# Designing a minibinder against a Mammaliicoccus DUF3846 protein

The target was a DUF3846 domain-containing protein from Mammaliicoccus.

Target sequence: MFLKFDDQKKKLNDVSKNKKQANLEFLRKQLDCKLVDVQTIGLIDVWVDDEGLLTNNYEHIHTLKYKDEIGRVVEELTIAGSFVFADYNQEGETIPLTNEMKKFIRENIEITSETPQEYVSRTNGNEYNDGI

Starting binder sequence: SREERREEFRAERRSGRGGYVPRSLRERSRYFPLTLKLLLAAPPEIAERARALAREKKRRGELRNYREVFLFVKEMIRELEAQ

A model of the two together, with the target as the first chain:
Amino acid sequence: MFLKFDDQKKKLNDVSKNKKQANLEFLRKQLDCKLVDVQTIGLIDVWVDDEGLLTNNYEHIHTLKYKDEIGRVVEELTIAGSFVFADYNQEGETIPLTNEMKKFIRENIEITSETPQEYVSRTNGNEYNDGI
Amino acid sequence: SREERREEFRAERRSGRGGYVPRSLRERSRYFPLTLKLLLAAPPEIAERARALAREKKRRGELRNYREVFLFVKEMIRELEAQ
Repeated sequence: MFLKFDDQKKKLNDVSKNKKQANLEFLRKQLDCKLVDVQTIGLIDVWVDDEGLLTNNYEHIHTLKYKDEIGRVVEELTIAGSFVFADYNQEGETIPLTNEMKKFIRENIEITSETPQEYVSRTNGNEYNDGI
Repeated sequence: SREERREEFRAERRSGRGGYVPRSLRERSRYFPLTLKLLLAAPPEIAERARALAREKKRRGELRNYREVFLFVKEMIRELEAQ
């Protein structure tokens, strides 16, 4: 129904929501957090812990890359800890993924996971070191 | 707040402007690695105190984007290390 990327296992898993459960309650439970935020990649919602970077509750930093048909990275998103892919309707409400959308995610979104130290070393600091 | 930003983001998608990158995503890309670098470089007890203070301020709505989180964490680490 939804796809959760498990931070520890570094794996996408199908997760179900009870039809009567509120979407935000489900997301808070899946992400084990009090506040959730939404990001996007490839026009797909990516739900995250709003405080993820500010907790010590993750083992990995995950980089998501959406590639076009010739392999160029056209979108990139970085997340600390677990995250959940979801769809939305025309009213902006969160809805489950179709099987077609799940296949699209698995085929078109590359997920690379690193320890925080590996991530900082790879991105250290020429891009982001402007004298701060 | 965050619900308002989420609703604005979804409203933009309902308009059919695919490929649009919201401003908050660009700020995340810039300041996420910088904030993480500061937290990993600081002594663990100082980094944890800076994180706790930042979470508290964010929950009160006083840190509204990744740039503000970065600047606050940077200042807190500097102040705590000066003791």

All structures and binding outcomes here were predicted computationally, and none was measured in an experiment.

Round 1. Following the substitution of Phe9 to Ile in its first helix, the binder was predicted to bind about as strongly as before. Phenylalanine had only grazed the target's Gln39 and Thr40, while isoleucine, in a shifted pose, rested against Tyr88 and Gln90. The new packing brought no net benefit, so the starting design remained the baseline.

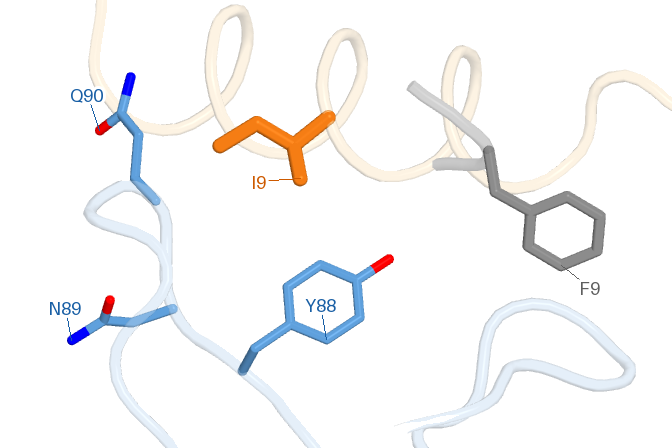
Phe9 to Ile near target Tyr88, Asn89 and Gln90, with the old binder overlaid on the new pose, the old side chain gray, the new one orange and target residues blue. In every panel, a dashed line is a polar contact in that particular model; the text goes by what most predictions agree on, which may be fewer bonds.

Round 2. Relative to the baseline, Arg28 to Glu in the binder's second helix gave an equivalent predicted binder and was not kept. Arginine's hydrogen bond to the backbone of target Thr78 disappeared, as did binder Phe32's contact with Ala80. As the binder moved, however, its Lys58 bonded to the backbone of target Asp50 and its Tyr66 met Leu53, which may have offset the losses.

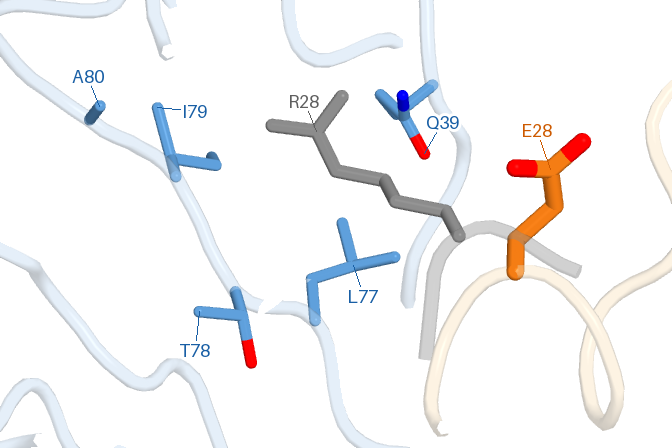
Binder Arg28 to Glu beside target Gln39 and Leu77 through Ala80.

Round 3. The third helix was altered by Arg51 to Gln, and the binder's predicted grip tightened. Arginine had lain against the target's Leu54, Thr55 and Asn56. Glutamine kept the Leu54 contact and formed hydrogen bonds to Asn56 and to the backbone of Leu53 and Thr55. Its shorter side chain ends in an amide that can both donate and accept hydrogen bonds, which probably suited this meeting of helix and loop. Binder Leu39 also settled against target Leu53, and binder Lys58 against Asp50. This design became the baseline.

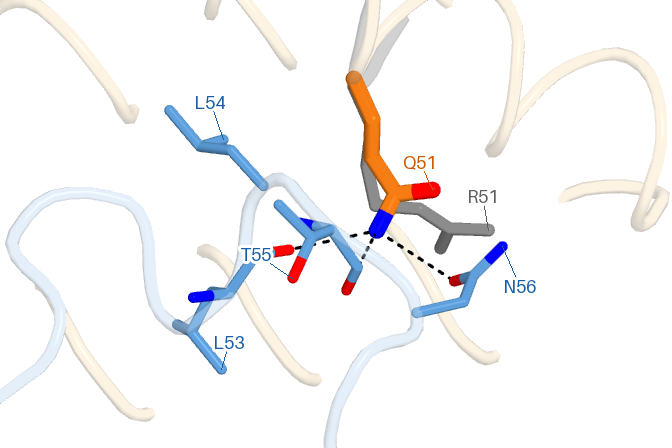
Arg51 to Gln beside target Leu53, Leu54, Thr55 and Asn56.

Round 4. When Leu39 to Arg was introduced in the second helix, the result was far looser predicted binding. Leucine had covered the target's Leu53, whereas arginine made hydrogen bonds to Asn56 and Tyr58. The pose moved, and binder Leu36 also lost Leu53, while binder Arg10 lost a salt bridge to Asp45 and Lys58 its packing against Asp50. New polar bonds apparently could not pay for disrupting a hydrophobic patch. Leu39 stayed.

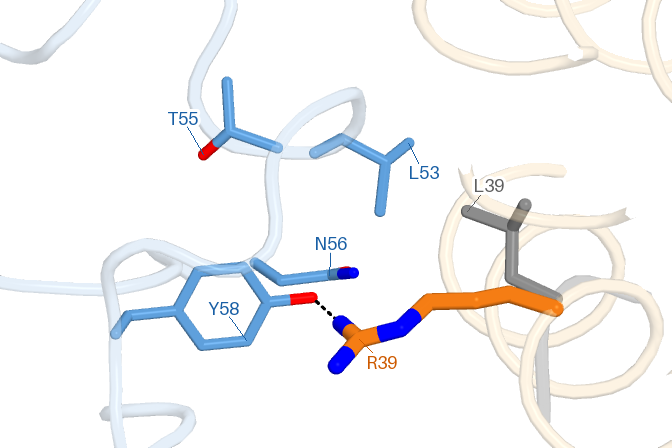
Leu39 to Arg with target Leu53, Thr55, Asn56 and Tyr58.

Round 5. After Phe9 to Arg, the binder was expected to hold the target about as well as before. In this baseline phenylalanine sat against target Gly92. Arginine leaned on Tyr88 instead, and binder Lys58 no longer packed against Asp50. The position seemed to tolerate a charge without profiting from it, and the baseline stood.

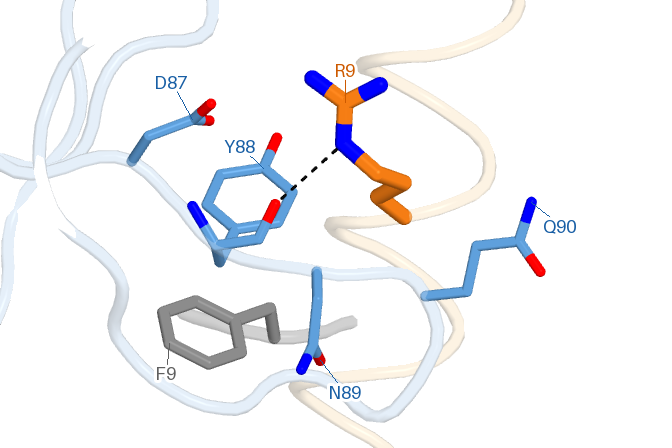
Phe9 to Arg near target Asp87 through Gln90, with the old binder overlaid on the new pose.

Round 6. Compared with the baseline, Arg23 to Glu in the second helix made an equally good binder in the prediction. Neither side chain had a lasting contact with the target, which probably explains why even reversing the charge mattered so little. The substitution was dropped.

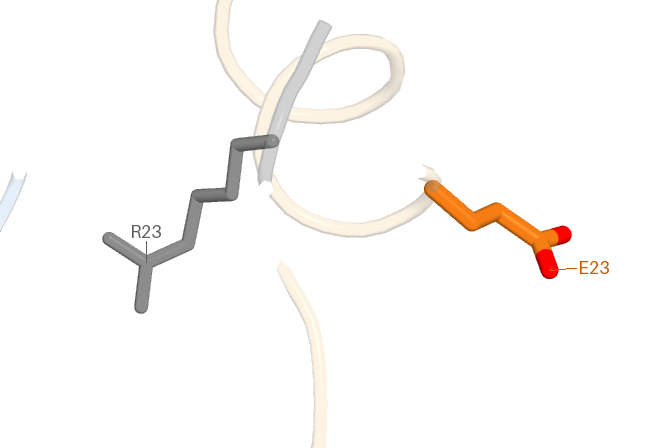
Arg23 to Glu, with the old binder superimposed on the new pose and no target residue close enough to draw.

Round 7. The fourth helix received Tyr66 to Asn, and the modelled grip loosened greatly. Tyrosine had formed a hydrogen bond with target Asp37, but the much shorter asparagine found no stable partner. The binder repositioned, bringing its Leu34 against Glu127 while breaking the links from its Arg10 to Asp45 and its Arg28 to Thr78. The reach and bulk of the aromatic side chain may have helped seat the binder, and Tyr66 was retained.

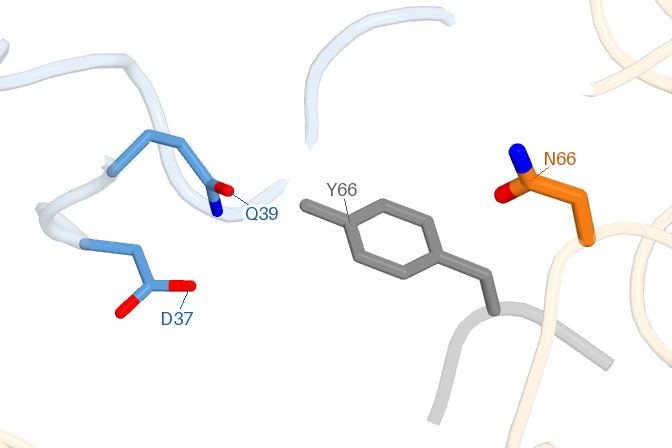
Tyr66 to Asn with target Asp37 and Gln39.

Round 8. With Glu3 to Asp in the first helix, predicted binding held steady. Glutamate had no regular partner, while aspartate formed a salt bridge with the target's Arg28 in an altered pose. Meanwhile the bridge from binder Arg10 to target Asp45 broke, so one charge pair may simply have replaced another. The baseline did not change.

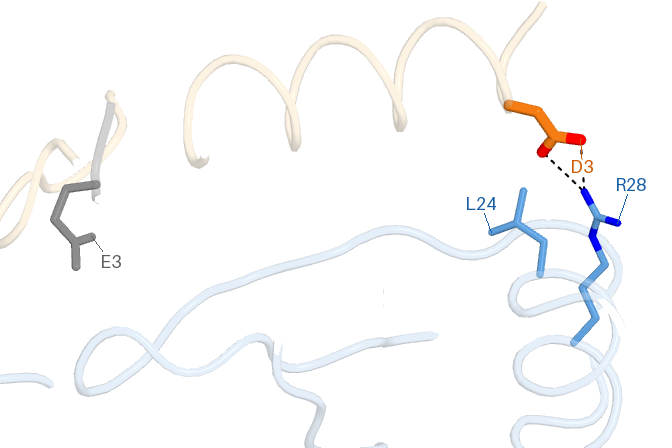
Glu3 to Asp near target Leu24 and Arg28, with the old binder overlaid on the new pose.

Round 9. Following Phe9 to Ser, computed binding was about as strong as before. The small polar serine gave up the contact with target Gly92, and the binder shifted so that its Arg17 lay against Tyr88. The ring at position 9 appeared dispensable, but removing it offered no advantage and the substitution was set aside.

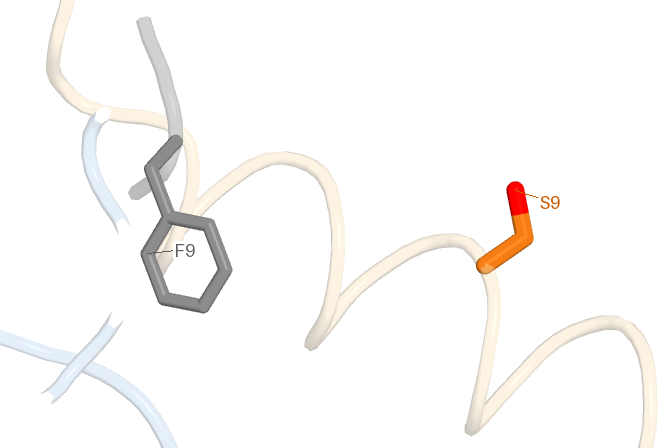
Phe9 to Ser, with the old binder placed on the new pose and no target residue within drawing range.

Round 10. Against the baseline, Arg55 to Met in the third helix made a poorer predicted binder. Methionine preserved the packing against target Glu51 and Leu54 and added Thr55, but could not replace arginine's hydrogen bond to the Leu54 backbone. The pose changed, separating binder Phe32, Pro33 and Val69 from target Ile61, Tyr119 and Leu54, respectively. That bond may therefore have helped align the wider interface. Arg55 stayed.

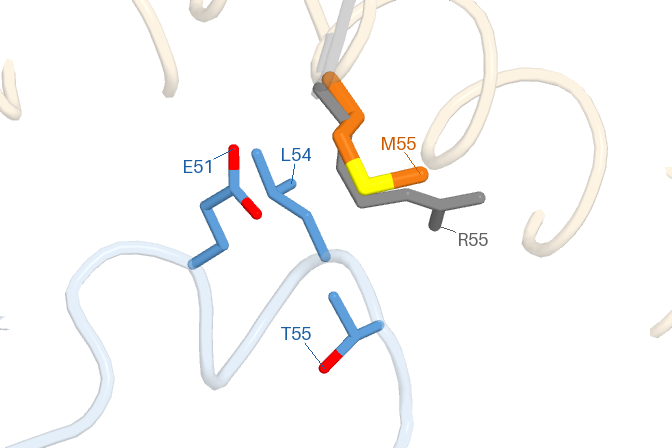
Arg55 to Met beside target Glu51, Leu54 and Thr55.

Round 11. The binder was altered by Arg23 to Gln, which left its predicted grip much as it was. Like arginine and glutamate at this position, glutamine made no persistent contact with the target. A change in pose brought binder Arg6 against target Val38 to no evident benefit, and the baseline was kept.

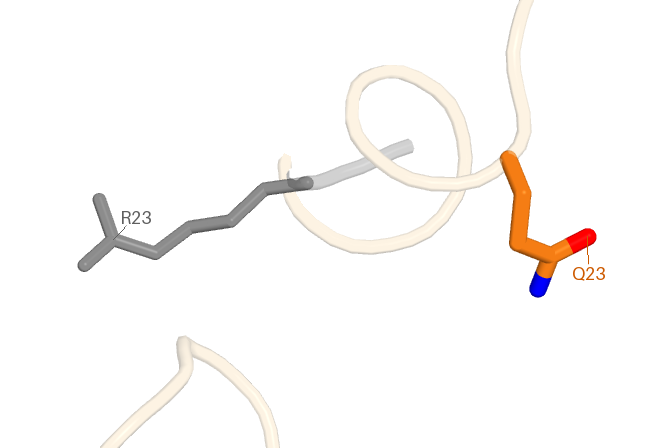
Arg23 to Gln, with the old binder overlaid on the new pose and no target residue near enough to show.

Round 12. Introducing Ser15 to Arg in the first helix produced steady binding in the prediction. The pose shifted, but neither residue engaged the target. Even against an acidic protein, an extra positive charge may do little without a partner in reach. The substitution was not carried forward.

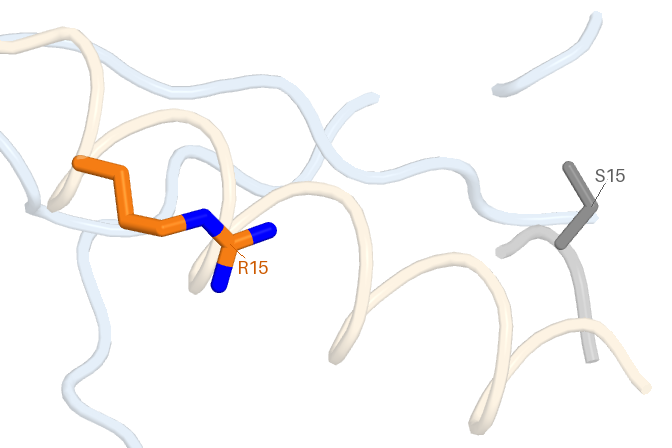
Ser15 to Arg, with the old binder superimposed on the new pose and no target residue in drawing range.

Round 13. After Tyr20 to Asn, in the loop between the first two helices, the binder was predicted to bind about as strongly as before, and the baseline stood. Neither side chain held on to the target. The same exchange had been costly at position 66, where tyrosine did make contact, suggesting that its value depended on location.

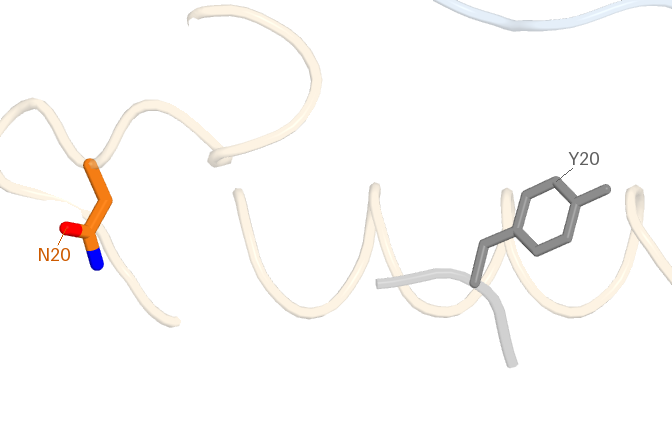
Tyr20 to Asn, with the old binder laid over the new pose and no target residue close enough to include.

Round 14. Relative to the baseline, Phe9 to Gln gave a comparable predicted binder and was not adopted. Glutamine lost the contact with target Gly92. In the resulting pose, binder Glu3 touched target Leu24 and Leu35 and paired with the target's Arg28, while binder Lys58 stopped packing against Asp50. With hydrophobic, charged and polar replacements all faring alike, position 9 seemed to contribute little.

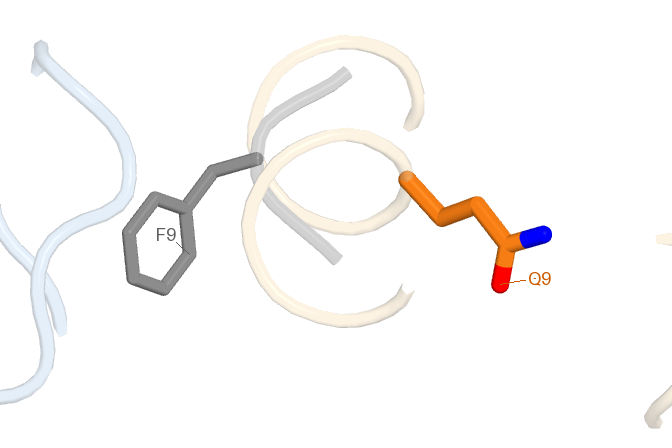
Phe9 to Gln, with the old binder overlaid on the new pose and no target residue near enough to draw.

Round 15. The second helix was changed by Pro33 to Phe, and the computed grip tightened. Proline had touched the target's Tyr119 and Tyr128. Phenylalanine kept both and extended to Val120, Thr123 and Asn124, while binder Tyr66 gained a contact with Leu53. The larger ring probably filled this partly aromatic surface more completely. Replacing proline also restores a backbone NH group, which might have helped the helix. The design carrying Gln51 and Phe33 became the baseline.

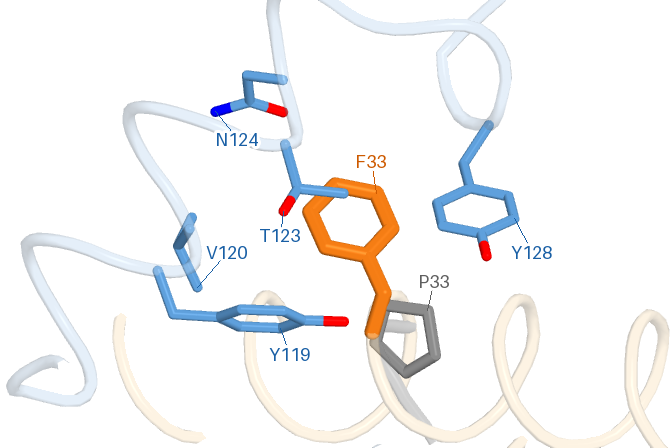
Pro33 to Phe among target Tyr119, Val120, Thr123, Asn124 and Tyr128.

Round 16. When Arg28 to His was introduced in the binder, looser predicted binding followed. Arginine had stretched along target Gln39 and Leu77 and bonded to the Thr78 backbone, whereas the shorter histidine only brushed Gln39 and Thr78. Lost reach is a plausible cause, although glutamate had given up the same bond without penalty in round 2. That earlier variant came from a different baseline and gained contacts elsewhere, while this one gained none. Arginine was retained.

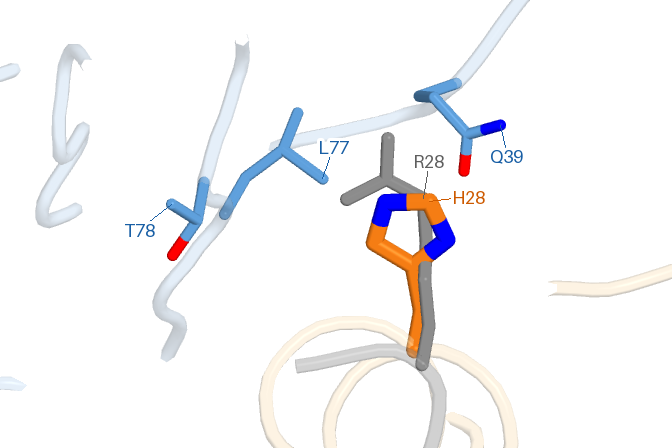
Binder Arg28 to His beside target Gln39, Leu77 and Thr78.

Round 17. Following Arg14 to Ala in the first helix, modelled binding was essentially unchanged. Arginine had contacted target Glu91 in the starting design, but had no consistent partner in the current baseline, and neither did alanine. Trimming the side chain apparently removed little of value. The baseline stayed the same.

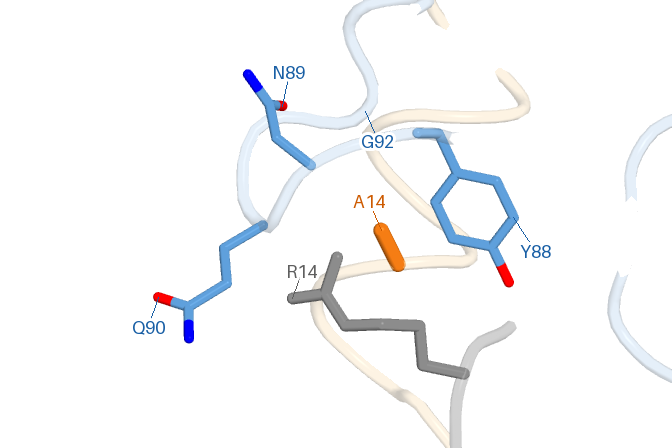
Arg14 to Ala near target Tyr88, Asn89, Gln90 and Gly92, with the old binder overlaid on the new pose.

Round 18. Compared with the baseline, Met76 to Lys in the fourth helix made an equivalent binder by prediction. It exchanged a hydrophobic side chain for a charged one, but neither maintained contact with the target, so the interface presumably felt little of the change. Met76 was kept.

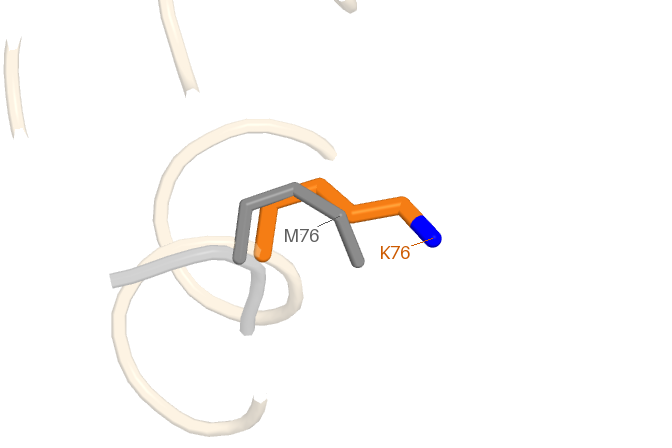
Met76 to Lys, with no target residue close enough to be shown.

Round 19. The second helix was altered by Ser29 to Asn, which tightened the predicted grip. Serine had simply rested against target Tyr128. Asparagine preserved that contact and added hydrogen bonds to the backbone of Glu76 and Thr78, as well as to the Thr78 side chain. Its amide probably reached just far enough to pair with polar groups along this target strand. The substitution was kept.

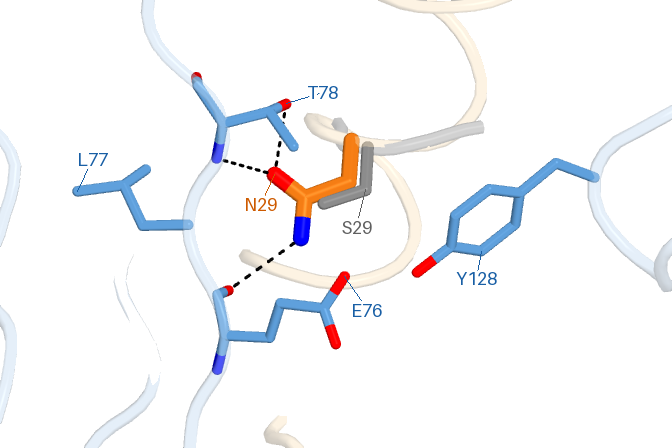
Ser29 to Asn with target Glu76, Leu77, Thr78 and Tyr128.

The best design overall combined Arg51 to Gln, Pro33 to Phe and Ser29 to Asn. It was predicted to bind far better than the starting design, and its interface was modelled with confidence.

Final binder sequence: SREERREEFRAERRSGRGGYVPRSLRERNRYFFLTLKLLLAAPPEIAERAQALAREKKRRGELRNYREVFLFVKEMIRELEAQ

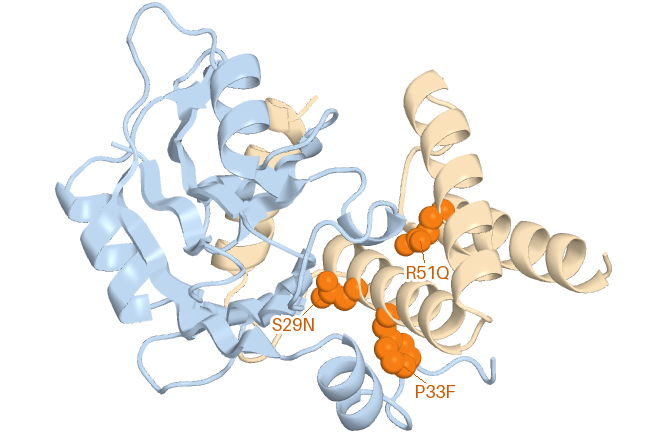
The final complex, with the target pale blue, the binder pale orange and the side chains that differ from the start as orange spheres.

The predictions favored a binder with a hydrophobic face on its second helix. Binder Phe32 and Leu36 lay across target Leu53, Ile61 and Tyr119, and Leu40 met Pro116 and Val120, although these positions were never varied. The substitutions supported a large aromatic ring at 33, facing the target's stretch from Tyr119 to Tyr128, and leucine at 39 against target Leu53. They also favored keeping tyrosine at 66, which bordered Leu53 in the final model.

Around that face, the predictions favored polar side chains of the right length to bond with the target's backbone: asparagine at 29 and, in the later baseline, arginine at 28 for the strand around Thr78, with glutamine at 51 and arginine at 55 for the segment around Leu53 and Leu54. The changes to avoid were arginine in the hydrophobic patch at 39, shrinking Tyr66 to asparagine and, less severely, methionine at 55 or histidine at 28. The substitutions tried in the first helix and at 20, 23 and 76 made little difference to predicted binding, even when they added contacts.